Side-chain edits in a minibinder against an Rrf2 family protein

The target is an Rrf2 family protein from Actinomycetes, or possibly one domain of it: MLDIRFSSGLMAMLILAAAEEDGAPTLSSAQLAERMDTNASLVRKLLVPLARAELVVCTKGRAGGARLARPAEQITLAEIYRCSTGDKPLWNCRSGNEHDCRVAANAQSYFAELTAEAEQAVLGALGDRTLADGVRELQRLDREPSTSPAGTPHETASVEGLGRGK

The starting design is a helical minibinder of 89 residues: SQAAKMRAQFSRVRRKFAKFEKEGDPKFQSLIKRIVALLGVLEKSEGTAEELENEMNPLMKVVDELLDEYLADLSKALLDVFVELDNIN

Structure prediction before any mutation:
């Protein structure tokens, strides 16, 4: 299951990677929270698994915050997926080994097989894509605004929000 | 039961946090000791899984306070314990 944990983890990592390219590699929890439209407490909780996986480094002090632990070219989306989703399976099945029904008695094993296959498919779709690939794609999307003449031109570059700070 | 699994997880995580009670400055130690104490209450609490989740709120406030000041100071070993705590939900 690709839940909000993966998308939030990926968003934080993309923001840090873009900030590094812009010459400001360290962002406080408050700066990240503003760019993610959330609060600093939730960002700090999100940073815990990223720091545990050595994808970010957190430093203290007035100039402190979070930064990438490795070059963006060396961080894969699959790594971010694994640390952001934790040990929670895509499809959880309640334990029930003491049932006399063959479905109930075997459901945990069957769901484990399905979950493993589904998770491999997710990891396969992410492939070898790096965080740097993600930043480059966002830059491409930002340079190629929508060609639809919707009459609201100030909305042609939603990706531009990553660099505004506010 | 799910509640029984949660209580076992609280007990395991409590024992892991207890290893850090004498590390860091006095405020950090105090916050770790409060986490250990609250996990001790939770592991002995009666109720459904939903009731246990609601009873975690005081614990999560202490966690928020600790992370607000000490996130950059956490060792890899301690970060692992916080990830394990987060997985209880």
């Amino acid at each position: 299951m690709l839940d909000i944990r993966f998308s939030s983890g990926l968003m934080a990592m993309l923001i840090l990677a873009a900030a590094e390219e812009d010459g400001a590699p360290t962002l406080s929890s408050a700066q990240l929270a503003e760019r993610m439209d959330t609060n600093a407490s939730l960002v700090r909780k999100l940073l815990v698994p990223l720091a545990r996986a050595e994808l970010v480094v957190c430093t203290k002090g007035r100039a402190g915050g979070a930064r990438l632990a490795r070059p963006a070219e060396q961080i894969t989306l699959a790594e971010i997926y694994r640390c952001s989703t934790g040990d929670k399976p895509l499809w959880n099945c309640r334990s029930g080994n003491e049932h006399d029904c063959r479905v109930a008695a075997n459901a945990q094993s069957y769901f484990a097989e399905l979950t493993a296959e589904a998770e491999q498919a997710v990891l396969g779709a992410l492939g070898d894509r790096t965080l740097a690939d993600g930043v480059r794609e966002l830059q491409r999307l930002d340079r190629e605004p929508s060609t639809s003449p919707a009459g609201t031109p100030h909305e042609t570059a939603s990706v531009e929000g990553l660099g505004r700070g506010k | 039961s799910q509640a029984a699994k949660m209580r076992a997880q609280f007990s395991r995580v409590r024992r892991k946090f207890a290893k850090f009670e004498k590390e860091g400055d006095p405020k950090f130690q105090s916050l770790i000791k409060r986490i250990v104490a609250l996990l001790g209450v939770l592991e002995k609490s009666e109720g459904t899984a939903e009731e246990l989740e609601n009873e975690m709120n005081p614990l999560m406030k202490v966690v928020d306070e600790l992370l607000d000041e000490y996130l950059a100071d956490l060792s890899k070993a301690l970060l692992d314990v916080f990830v394990e705590l987060d997985n209880i939900n």

The site centers on a target helix that presents the nonpolar Leu47, Val48, Pro49 and Ala51 among the basic Arg44, Lys45 and Arg52. Beyond it come the target's Glu54, a strand carrying Cys58, and a loop running through Thr59 to Arg62. The binder meets this surface mainly with its third and fourth helices. All structures and outcomes here are computed predictions, and none comes from an experiment.

The first design makes the binder edit Ala72→Gly in helix 3, where the alanine rests against the target's Cys58, Thr59 and Lys60. The calculation favors it, and it becomes the running best. Glycine only grazes those residues. Elsewhere, binder Asp64 switches its salt bridge from target Lys45 to Arg44 and settles against Ser41, while binder Asp73 loses its salt bridge to target Lys60. Glycine usually costs helix stability, so removing the methyl group may compensate by letting the helix seat more comfortably.

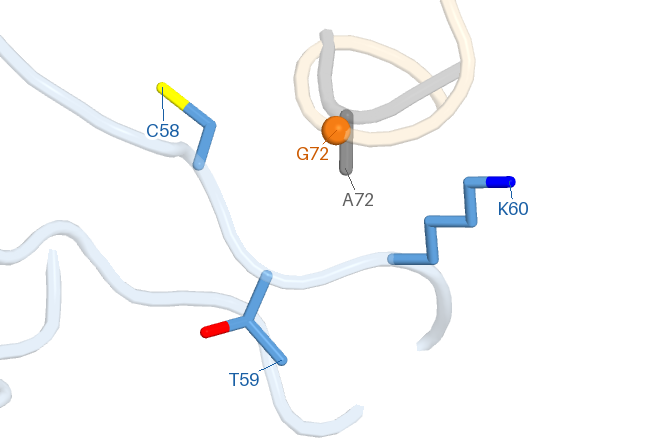
Ala72→Gly beside target Cys58, Thr59 and Lys60, with the old side chain in gray, the new residue in orange and the target's residues in blue. Dashes in these pictures mark polar contacts in a single prediction; the text follows the consensus of the predictions, so the two can differ.

The next design adds Leu38→Ile + Val83→Ile. Leu38, in helix 2, has no consistent contact with the target, while Val83, in helix 4, touches target Pro49 and Arg52. The predicted effect is large and positive, and both edits are carried forward. Ile38 stays out of the interface, but Ile83 now also reaches target Val48. Binder Lys76 comes to lie against target Glu54 and, despite the like charge, Arg52. Fuller coverage of the nonpolar patch by isoleucine is a plausible explanation, though neither edit is tested alone.

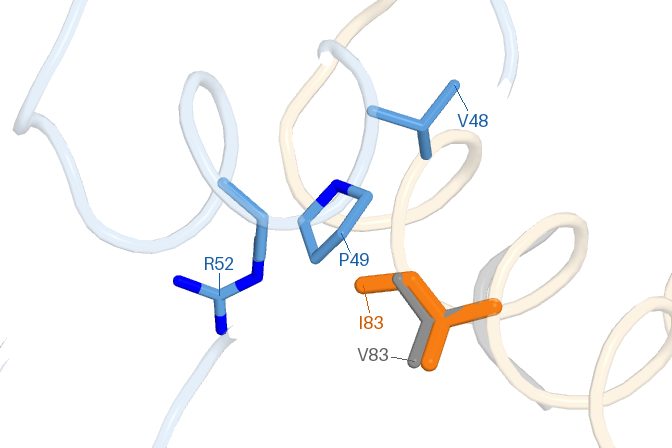
Val83→Ile with target Val48, Pro49 and Arg52.

Leu79→Met changes a helix 4 residue that sits against the target's Ala51 and Arg52. The calculation is essentially indifferent, so the running best keeps leucine. Methionine holds those contacts and adds target Val48, while binder Lys76 loses its packing against target Glu54. A flexible nonpolar side chain of similar volume seems to do much the same job.

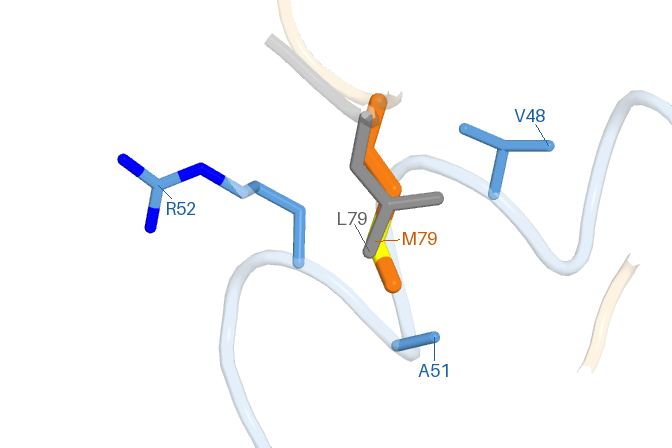
Leu79→Met with target Val48, Ala51 and Arg52.

Leu67→Trp + Lys76→Trp alters both interface helices. Leu67 lies against target Arg44 and Val48, and Lys76 lies beside target Arg52 and forms a salt bridge with Glu54. This design is strongly disfavored by the calculation, which finds no reliable placement for the binder. The indole rings may be too bulky, and the edit at 76 also removes a charge partner, but their effects cannot be separated.

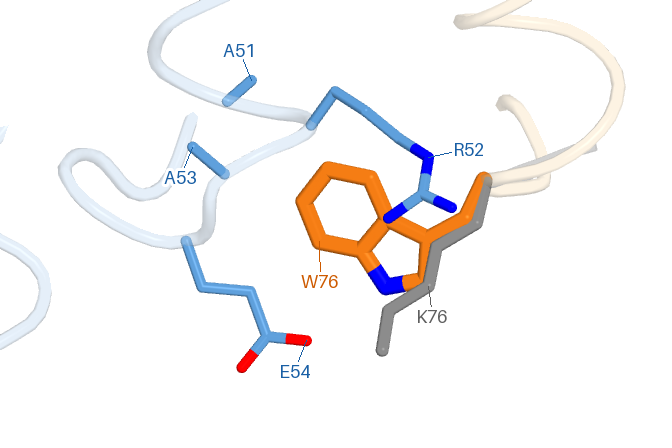
Lys76→Trp overlaid on the earlier pose, with target Ala51, Arg52, Ala53 and Glu54.

Ile83→Glu puts a carboxylate where isoleucine covers the target's Val48, Pro49 and Arg52. The predicted effect is strongly negative, and the binding mode becomes uncertain. One might expect glutamate to pair with the arginine, but valine and proline offer a charge little in return for shedding its water. The position appears to need nonpolar contact.

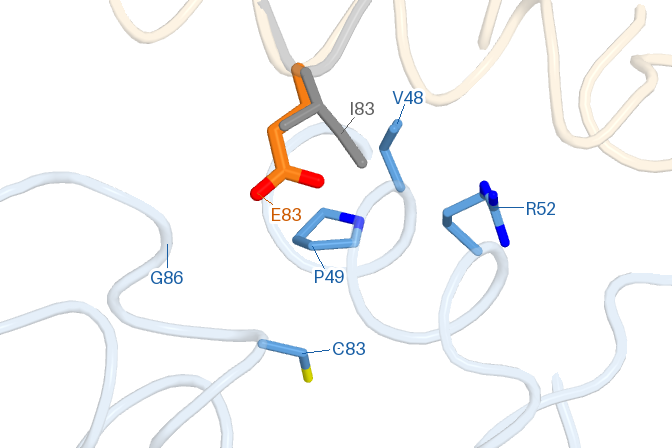
Ile83→Glu overlaid on the earlier pose, with target Val48, Pro49, Arg52, Cys83 and Gly86.

Asp80→Val replaces the helix 4 aspartate that leans on target Arg52 and forms a salt bridge with it. The calculation disfavors this by a wide margin and gives no trustworthy complex. Valine cannot pair with a guanidinium group, which suggests that the salt bridge matters, perhaps by holding the arginine where neighboring binder residues can pack against it.

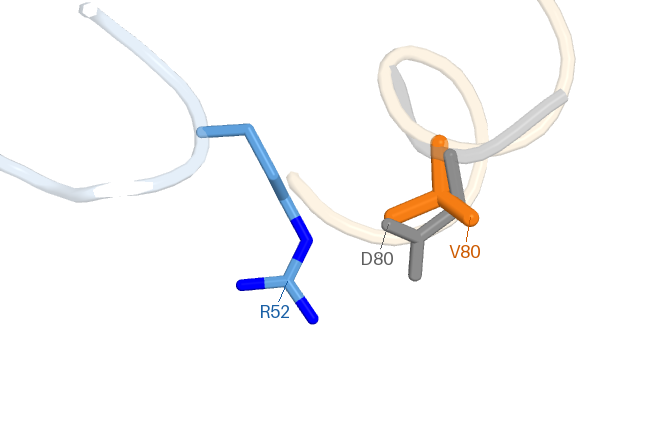
Asp80→Val overlaid on the earlier pose, with target Arg52.

In helix 3, Asp68→Pro changes an aspartate that similarly touches and pairs with target Arg44. The predicted effect is large and negative, with no dependable docking arrangement. Proline removes the charge and also lacks the amide hydrogen that a helix uses for backbone hydrogen bonding. Either the missing salt bridge or a distorted helix could be responsible.

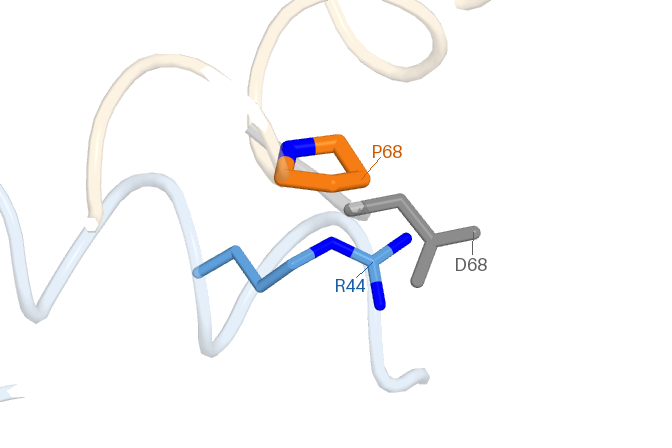
Asp68→Pro with target Arg44.

Leu71→Arg comes a turn further along, where leucine nestles against the target's Leu47, Val48 and Cys58. It is heavily disfavored, and the calculation cannot position the binder with confidence. The likely trouble is that a long, charged side chain replaces a hydrophobic contact, on a target surface already rich in positive charge.

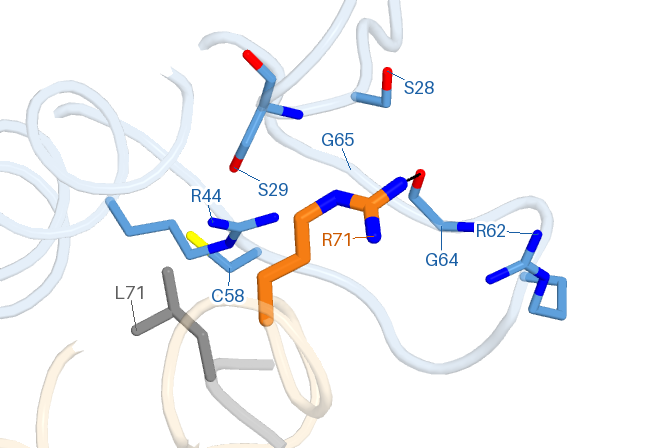
Leu71→Arg with target Ser28, Ser29, Arg44, Cys58, Arg62, Gly64 and Gly65.

Asp73→Ser edits a helix 3 residue that touches target Lys60 and hydrogen bonds to the backbone of target Gly61. The predicted effect is positive, and Ser73 joins Gly72, Ile38 and Ile83 in the running best. Serine only brushes the lysine, and the hydrogen bond is gone, so the contacts do not explain the gain. A small neutral residue may simply be easier to accommodate beside this loop.

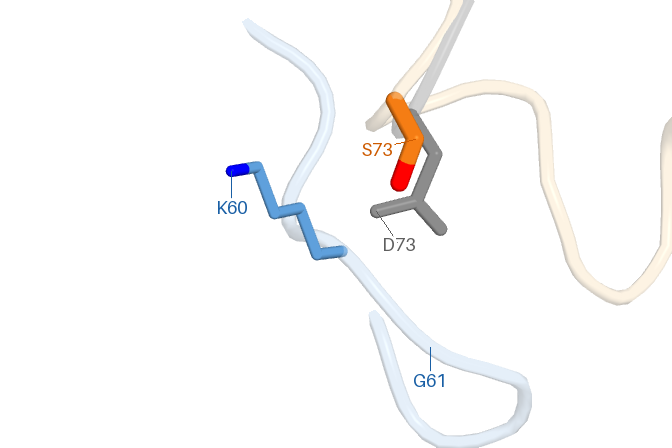
Asp73→Ser with target Lys60 and Gly61.

Leu79→Lys returns to the leucine that contacts target Ala51 and Arg52. The calculation strongly disfavors the edit, leaving the binder's position unresolved. Lysine is unbranched like the tolerated methionine, so its charge is the probable cause: it would bring an ammonium group to a nonpolar patch next to an arginine.

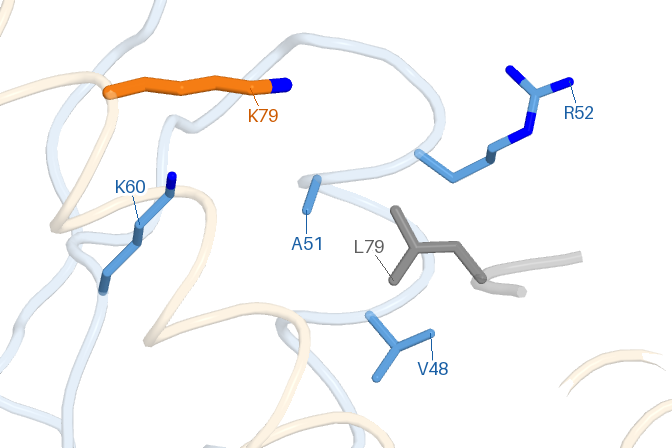
Leu79→Lys overlaid on the earlier pose, with target Val48, Ala51, Arg52 and Lys60.

Gly72→Ser + Ser73→Glu changes the glycine that skims target Cys58, Thr59 and Lys60, along with the serine that lightly meets that same lysine. Together they have a sharply negative predicted effect, and no convincing pose emerges. Both edits add bulk and may crowd the target loop, though either could dominate. Evidently a nearby lysine is not enough to make an added acid pay off in this combination.

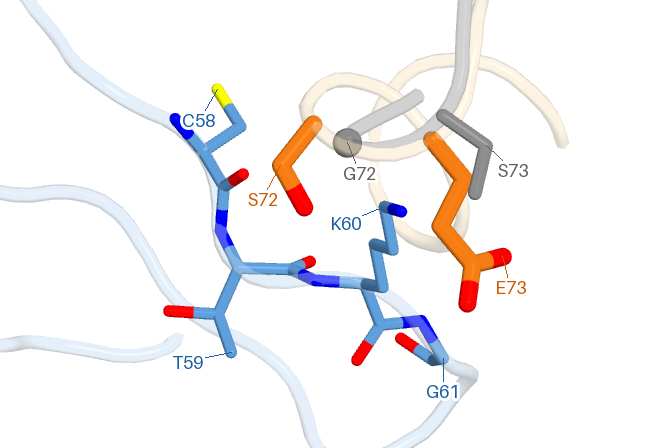
Gly72→Ser + Ser73→Glu overlaid on the earlier pose, with target Cys58, Thr59, Lys60 and Gly61.

Asn89→Tyr alters the binder's C-terminal residue, which lies in a loop and makes only glancing contact with target Lys88. The design is disfavored by the calculation. Tyr89 makes a backbone hydrogen bond to that lysine and binder Glu69 gains contact with target Arg62, but the salt bridge between binder Asp86 and target Lys45 disappears. That loss may outweigh the new contacts at the rim.

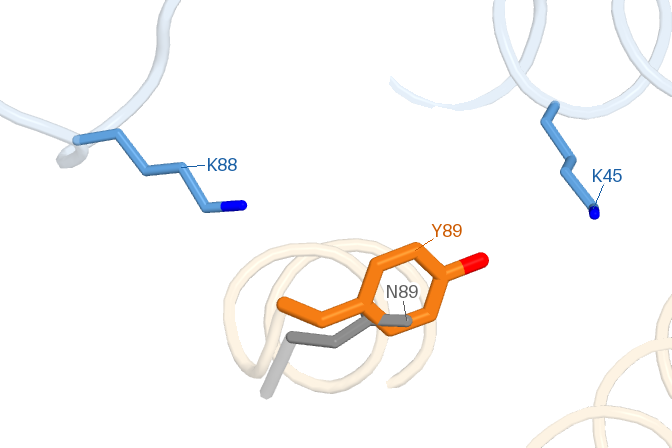
Asn89→Tyr with target Lys45 and Lys88.

Leu79→Phe offers the target's Ala51 and Arg52 an aromatic ring in place of the leucine they touch. The predicted effect is strongly negative, and the modelled complex is too uncertain to yield contacts. Since leucine and methionine both work here, hydrophobicity alone seems insufficient. The broad, rigid ring probably does not fit the available space.

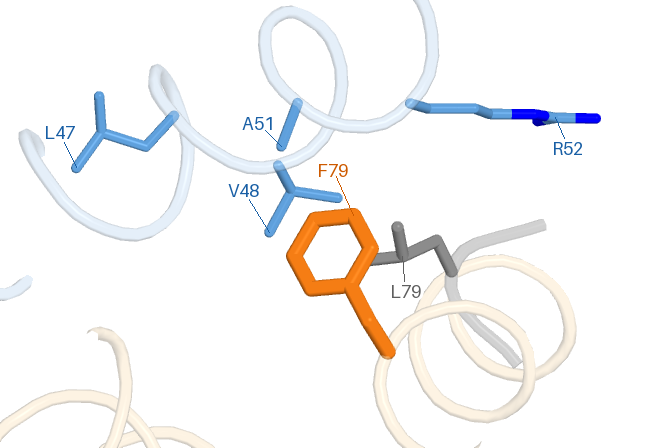
Leu79→Phe with target Leu47, Val48, Ala51 and Arg52.

Gly72→Asp adds a side chain where glycine scarcely meets target Cys58, Thr59 and Lys60. The calculation disfavors it heavily. Yet aspartate packs against all of these and hydrogen bonds to the backbone of target Lys60, so added contact is a poor guide here. Partly burying a carboxylate may be costly, and the earlier preference for glycine over alanine suggests that even a small side chain gets in the way.

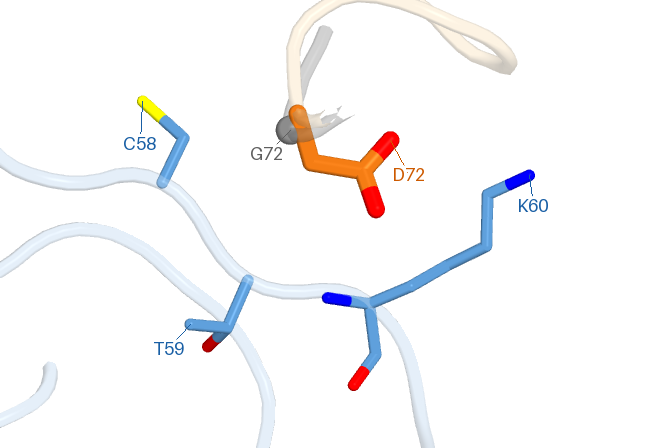
Gly72→Asp with target Cys58, Thr59 and Lys60.

Met60→Ile + Leu67→Glu falls within binder helix 3, where Met60 just reaches target Lys45 and Leu67 rests on target Arg44 and Val48. The predicted effect is negative and large, with no well-defined pose. Glutamate would be a poor cover for the target's valine, while the β-branched isoleucine could disturb the binder's own helix. The pair does not show which matters more.

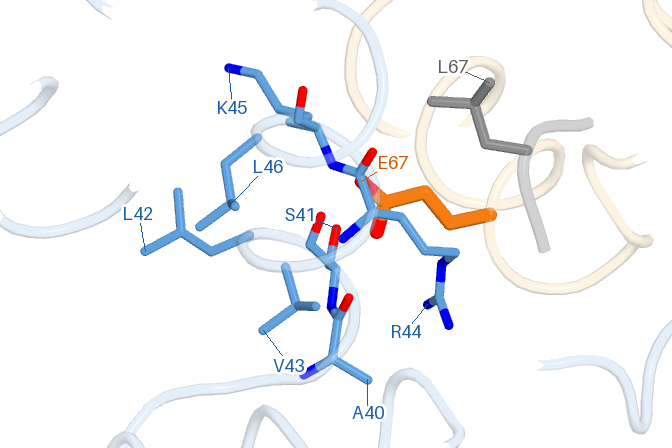
Leu67→Glu overlaid on the earlier pose, with target residues Ala40 through Leu46.

Leu79→Gly + Asn87→Tyr falls within helix 4, where Leu79 contacts target Ala51 and Arg52, and Asn87 contacts target Lys88. This design is strongly disfavored, and the calculation settles on no credible arrangement. Glycine would strip away nonpolar packing and loosen the helix, which fits the other results at 79, although the tyrosine may contribute too.

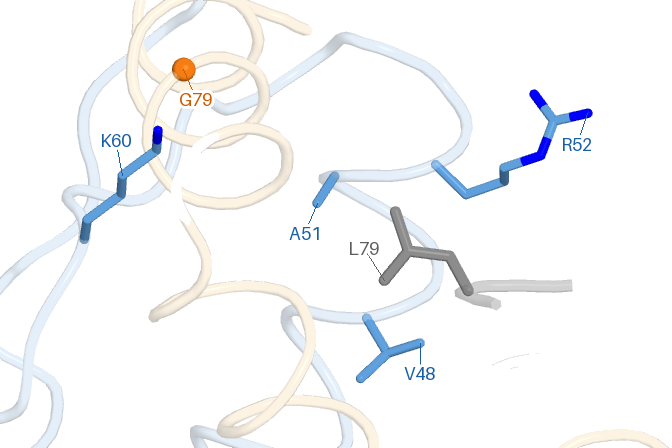
Leu79→Gly overlaid on the earlier pose, with target Val48, Ala51, Arg52 and Lys60.

The best design overall carries Leu38→Ile + Ala72→Gly + Asp73→Ser + Val83→Ile. It is strongly favored over the start, and its interface is predicted with confidence.

Its sequence is: SQAAKMRAQFSRVRRKFAKFEKEGDPKFQSLIKRIVAILGVLEKSEGTAEELENEMNPLMKVVDELLDEYLGSLSKALLDVFIELDNIN

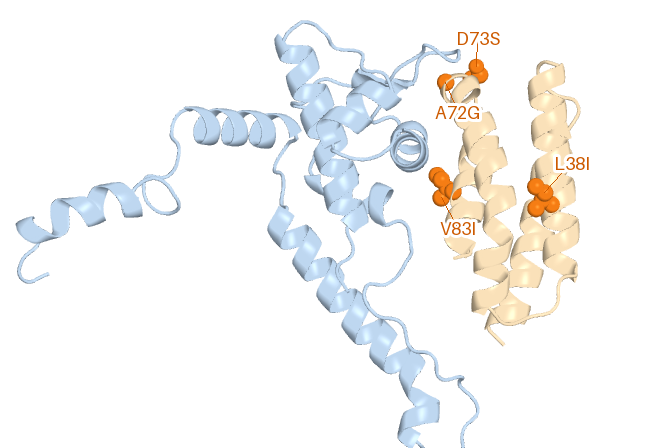
The whole final complex, with the target in pale blue, the binder in pale orange and the side chains that differ from the start as orange spheres.

What the predictions favor against this target is a strip of medium-sized aliphatic side chains. The binder's Leu67, Leu71, Leu79 and Ile83 cover the surface around target Val48, from Cys58 across to Pro49 and Ala51. Methionine is an even trade at 79, where phenylalanine is disfavored. The charges tried singly at 71, 79 and 83 are all strongly disfavored. The evidence for leucine at 67, and for isoleucine over valine at 83, is less direct because it comes from paired edits.

Around that strip, the favored design matches the target's charges. Binder Asp64 and Asp68 pair with target Arg44, binder Asp80 with target Arg52, binder Asp86 with target Lys45, and binder Lys76 with target Glu54, while binder Asn87 rests against target Lys88. The case for an acid is clearest at 80. Facing the target's Cys58 to Gly61 segment, the predictions prefer small neutral residues, with glycine at 72 and serine at 73. They argue against adding bulk or acid there, putting proline in the interface helix, or gaining peripheral contacts at the expense of the salt bridge to target Lys45.